The target is an ASCH domain-containing protein from Sordariomycetes.

Target sequence: MSSPSKAPKRSDMILAMNDPYMQQIIDGVKTYEFRKYNMAGIQRIWFYRTAPHSAITHICPVNEAVTRNPGDQPLPEDGLGNKEYNERDADYEGYDFAYRINAVYEINAEGGQGIT

Starting nanobody: QVQLQESGGGLVQAGGSLRLSCTTSGFTSRPYLMSWFRQAPGEEREFVGAITSTGSGPDYADSVEGRFTISRDNAKNTFYLQMNSLKTEDTAVYYCARQDIRPPDSDYSSDDRVWGQGTQVTVSS

The two are predicted to dock like this:
Amino acid sequence: MSSPSKAPKRSDMILAMNDPYMQQIIDGVKTYEFRKYNMAGIQRIWFYRTAPHSAITHICPVNEAVTRNPGDQPLPEDGLGNKEYNERDADYEGYDFAYRINAVYEINAEGGQGIT
Amino acid sequence: QVQLQESGGGLVQAGGSLRLSCTTSGFTSRPYLMSWFRQAPGEEREFVGAITSTGSGPDYADSVEGRFTISRDNAKNTFYLQMNSLKTEDTAVYYCARQDIRPPDSDYSSDDRVWGQGTQVTVSS
Repeated sequence: MSSPSKAPKRSDMILAMNDPYMQQIIDGVKTYEFRKYNMAGIQRIWFYRTAPHSAITHICPVNEAVTRNPGDQPLPEDGLGNKEYNERDADYEGYDFAYRINAVYEINAEGGQGIT
Repeated sequence: QVQLQESGGGLVQAGGSLRLSCTTSGFTSRPYLMSWFRQAPGEEREFVGAITSTGSGPDYADSVEGRFTISRDNAKNTFYLQMNSLKTEDTAVYYCARQDIRPPDSDYSSDDRVWGQGTQVTVSS
């Protein structure tokens, strides 16, 4: 359906990411991004890698969120933190939306002074 | 406040070219993503492509890859969508949209993008 004025389509979004989590994404060790709130409609994340890099450095295609309600399938446990997420470890309290990171595409971090 | 203004739309024959502009006000030195979308009547708004605020990393939807190019001018306040080899299915209202970076722990569930008013592109056979 077309994007209504109330809920516009969100396809691509910029999202800030601290290290070491960004490096873990780059290395393929972190295969899911966990969020407390659903970023509905997102298809690709343009990651702003925080200081000292201070640049948009990677584009990652993602799936829509999966949840962990009773009856939902657990995440594959070969990714960093996925087993702990499935087990509802305290570090993941409130993180009910998991986005599979399907690929990692590097872009050049040209120009731009680090301002954060 | 951030404001966006598209321009450059019009009527063009299939196979032709057209360049759209998106001028942004309220410029900040903080990074943002500038995106192009399009919407035909009765259809969903479709992602066309995006570029970083510094002009790096242009990337495109499969349907326009190789035909459309996104760039930024030297003055840093205008972004372009160069559309080549236009087809009738490219007919749509084209929008630019800007999303500014927020802290990593922010609630990204709300759509905080700023949209322009749109510019009509009509490709005739």

All structures and binding effects here are computed estimates that experiments would have to confirm.

The starting nanobody is our first template, the design each mutant is built from and compared with. D111→P replaces a CDR3 aspartate resting against target R10. It is predicted to impair binding severely. Proline finds no lasting partner, and binder R113 also stops packing against R10, perhaps because the rigid ring distorts the loop.

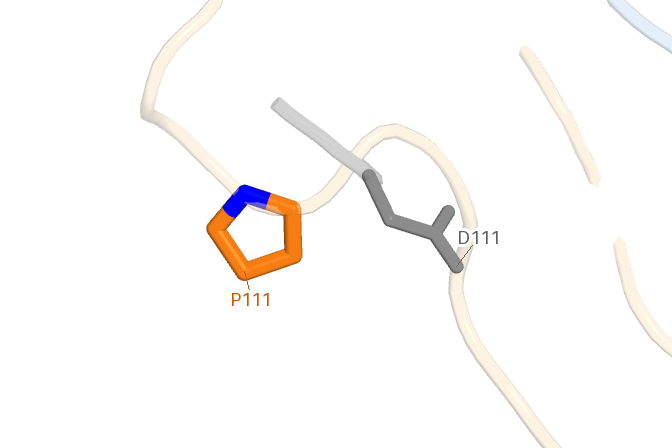
D111→P with the old binder overlaid on the new pose: old side chain gray, new orange, and no target residue (otherwise blue) near enough to draw. The close-ups each come from a single predicted structure, whose polar contacts are dashed; some don't hold up in repeat predictions, and the text doesn't count them.

P104→A/D107→Y changes two CDR3 residues. The proline touches target A16 and N18 and hydrogen-bonds through its backbone to R35, while the aspartate lies against target Y37. By the model, this mutant is far less likely to bind. It cannot be placed reliably, so contacts offer no explanation.

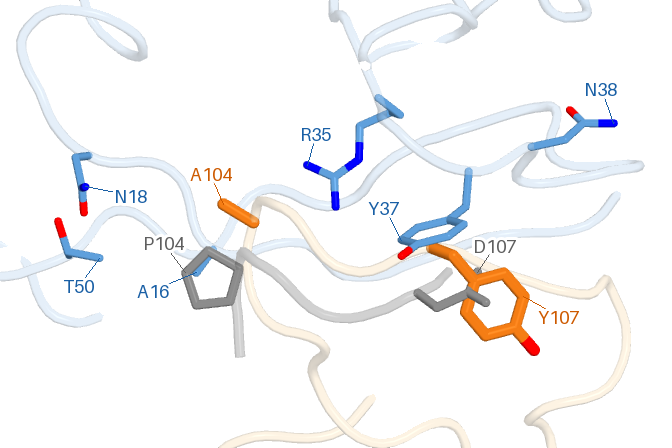
P104→A/D107→Y near target A16, N18, R35 and Y37.

In D59→N/S106→W, the CDR2 aspartate forms a salt bridge with target R44 and touches W46 and I59; the CDR3 serine's backbone bonds to target R35. The pair is predicted to improve binding and becomes the template. Asparagine still meets R44 and W46, while tryptophan has no persistent contact. The salt bridge seems dispensable, but neither replacement can be credited alone.

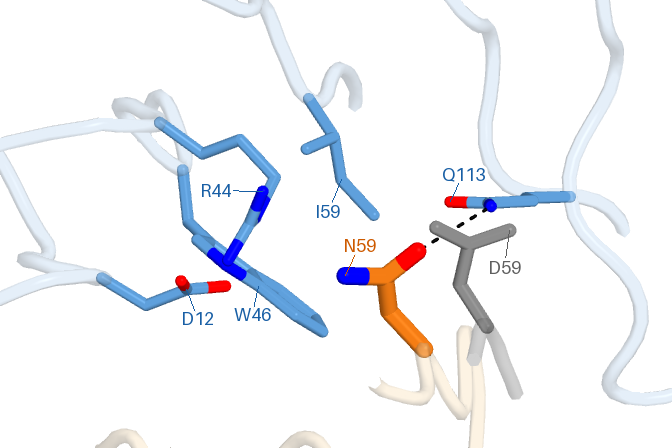
D59→N with target D12, R44, W46 and I59.

L33→F/P58→L alters a CDR1 leucine nestled among target D12, M13, I14 and W46, and a CDR2 proline grazing target G111 and G112. Binding becomes much less likely in the model, and no reliable pose emerges. Phenylalanine may be too bulky for the leucine's niche, though either replacement could be responsible.

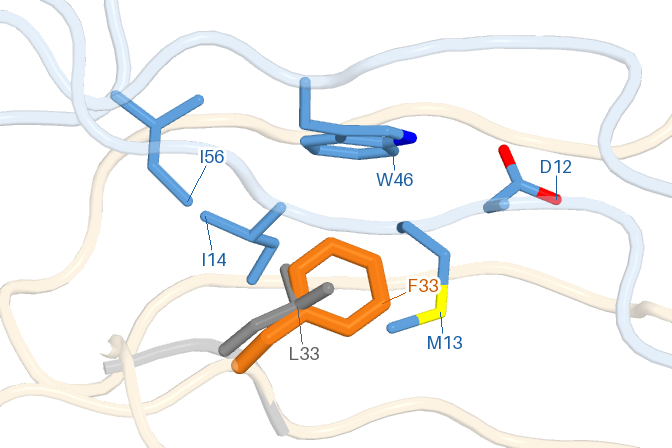
L33→F among target D12, M13, I14 and W46.

G57→E/Y108→L replaces a CDR2 glycine loosely neighbouring target W46 and I107, among others, and a CDR3 tyrosine that lies against target M13, L15 and M39 while its backbone bonds to R10. A large impairment is predicted. The nanobody shifts, leaving glutamate just brushing W46 and leucine just brushing target Y37. Leucine probably cannot fill the hydrophobic patch the ring covered.

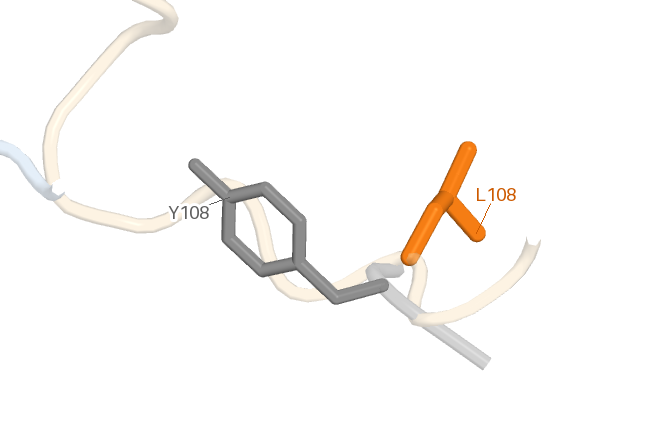
Y108→L with the old binder overlaid on the new pose and no target residue within drawing range.

R30→L/I101→W pairs a CDR1 arginine lacking stable contacts with a CDR3 isoleucine touching target I14, A16 and Y48. This mutant is less likely to bind, by the model. Leucine stays unengaged, and tryptophan keeps A16 and Y48 but loses I14, suggesting a poorer fit. Binder R113 also loses its hydrogen bond to target R10.

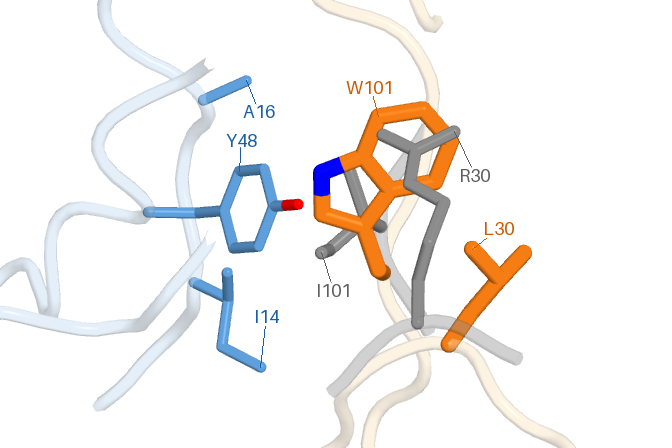
R30→L/I101→W with target I14, A16 and Y48.

D111→G removes a CDR3 side chain that, in this template, only skims target P8 and R10. The model predicts sharply impaired binding. Glycine holds no contact, and despite new framework contacts, binder Y108 and R113 lose hydrogen bonds to target R10 and K9, respectively. Since proline also fares badly, the aspartate may help shape the loop.

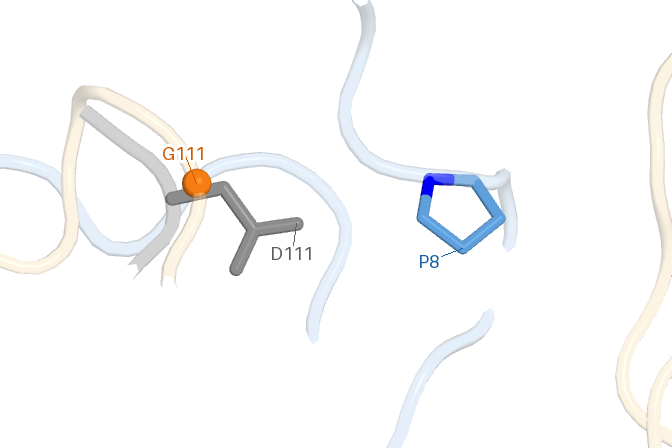
D111→G beside target P8.

I101→T/Y108→R puts polar residues where CDR3 meets target I14, A16 and Y48 through isoleucine, and M13, L15 and M39 through tyrosine. Predicted binding suffers greatly. In a shifted pose, threonine retains only Y48 and arginine scarcely reaches target Y37. Lost hydrophobic packing is the likely cause.

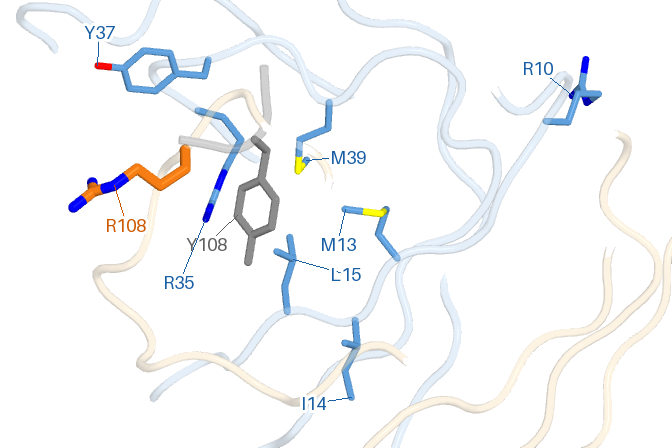
Y108→R with target M13, L15, Y37 and M39.

L33→Y/P58→A revisits the leucine surrounded by target D12, M13, I14 and W46, and the proline near target G111 and G112. The mutant is much less likely to bind, according to the model, and its placement is uncertain. Crowding by an aromatic at binder position 33 is again plausible, but not isolated.

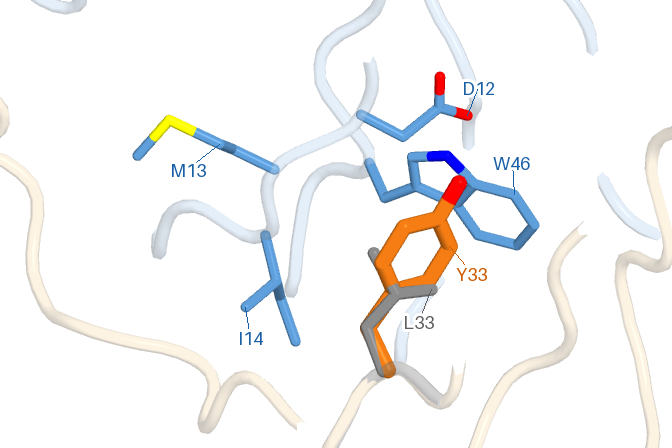
L33→Y overlaid on the earlier design's pose, with target D12, M13, I14 and W46.

S56→L/S109→F enlarges two lightly engaged serines, one in CDR2 by target I107 and N108, the other in CDR3 by target R10 and Y37. Together they are predicted to impair binding heavily. Leucine now sits against N108 and phenylalanine against Y37, so the contacts do not explain the drop.

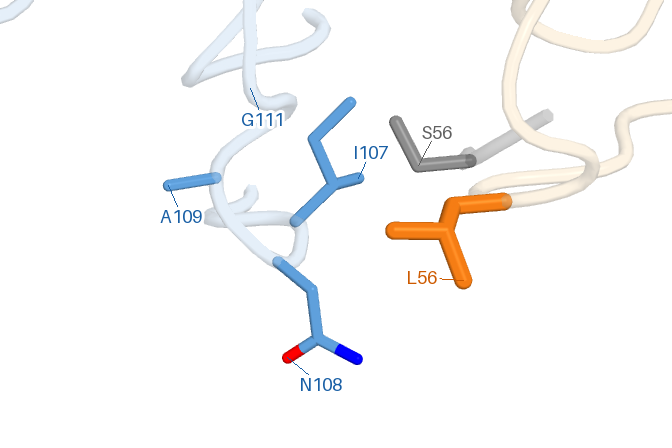
S56→L near target I107 and N108.

P58→Q changes just the CDR2 proline that grazes target G111 and G112. By the model, this mutant is more likely to bind, and it becomes the template. Glutamine only brushes target W46, but neighbouring binder N59 gains a hydrogen bond to target D12. The benefit may be indirect, with glutamine letting that neighbour settle differently.

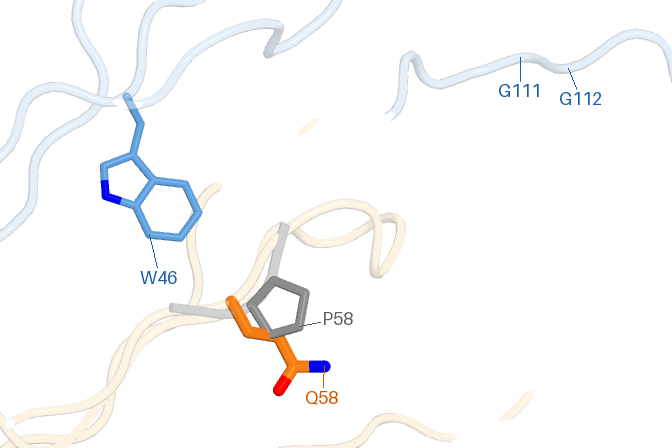
P58→Q with target W46, G111 and G112.

P31→T/D107→Y replaces the CDR1 proline lying on target Y48 and I56, and the CDR3 aspartate on target Y37. Modelled binding is greatly impaired, with no trustworthy pose to inspect. Both mutants carrying D107→Y behave this way, which casts suspicion on it without proving it responsible.

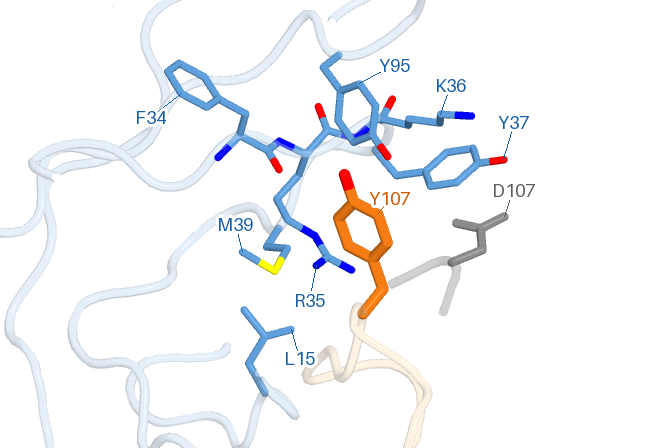
D107→Y overlaid on the earlier design's pose, with target R35, K36, Y37 and M39.

R113→E reverses the charge of a CDR3 residue hydrogen-bonded to the backbone of target R10. The model makes binding far less likely. Glutamate still touches R10, but the bond is gone, the pose moves and binder N59 loses its bond to target D12. An acid looks attractive beside arginine, yet it cannot donate a hydrogen bond to a backbone carbonyl, which probably matters more here.

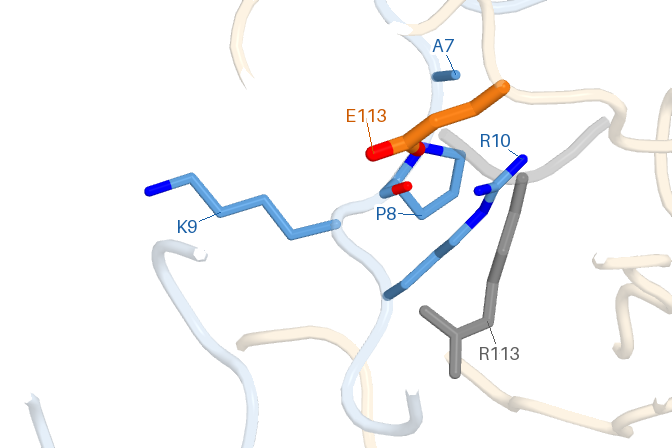
R113→E with the old binder overlaid on the new pose, beside target P8, K9 and R10.

T52→Y/G57→D changes a CDR2 threonine touching target W46 and I56, and the glycine near target W46 and I107. This is predicted to impair binding strongly. Tyrosine keeps both contacts, adds target I115 and bonds to the I56 backbone; aspartate meets target I107 and T116. However, binder P31 comes off I56, and binder A50 and N59 come off W46, so the added bulk seems to displace more useful packing.

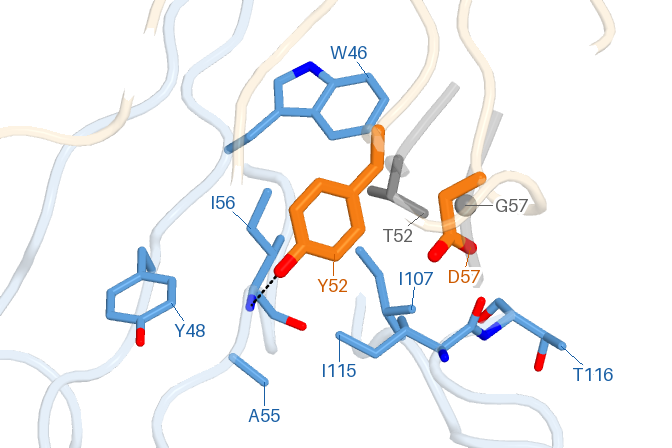
T52→Y/G57→D with target W46, I56, I107, I115 and T116.

N59→G strips away the CDR2 side chain that bonds to target D12 and leans on R44 and W46. The computed likelihood of binding falls steeply. Glycine hardly reaches R44 or W46, and binder R113 loses its bond to target R10. This position apparently needs a side chain for packing, which both aspartate and asparagine supply.

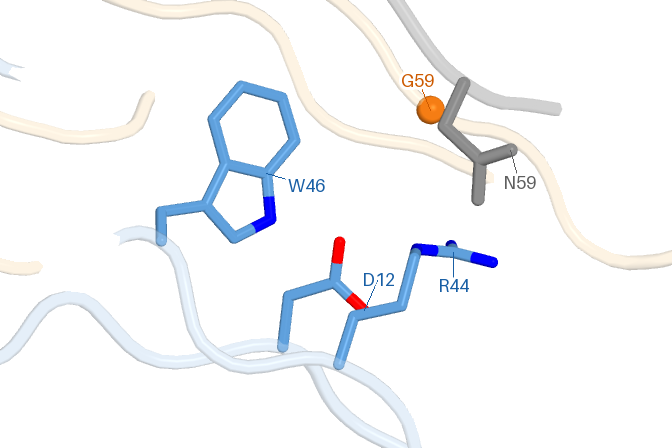
N59→G with target D12, R44 and W46.

The best design overall carries P58→Q/D59→N/S106→W and is, by the model, far more likely to bind than the starting nanobody.

Final sequence: QVQLQESGGGLVQAGGSLRLSCTTSGFTSRPYLMSWFRQAPGEEREFVGAITSTGSGQNYADSVEGRFTISRDNAKNTFYLQMNSLKTEDTAVYYCARQDIRPPDWDYSSDDRVWGQGTQVTVSS

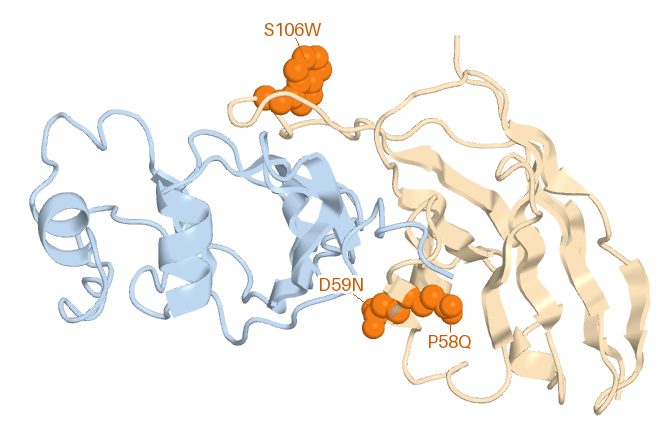
The final complex, with the target pale blue, the binder pale orange and side chains that differ from the start as orange spheres.

The predictions favor compact binder side chains at P31, L33, A50, T52 and I101, covering the target's hydrophobic surface around I14, W46, Y48 and I56, plus an aromatic Y108 over target M13, L15 and M39. Much of that evidence comes from paired replacements, so individual preferences remain tentative. Single replacements support binder Q58, N59 for packing and its bond to target D12, R113 as a donor to the target's R10 backbone, and D111, probably for loop shape.

The model disfavors proline or glycine at binder position 111, glycine at 59 and glutamate at 113. Less certainly, it argues against aromatics at 33, 52, 101 and 107, and against losing the ring at 108. Preserving the existing fit appears to matter more than gaining contacts through bulk.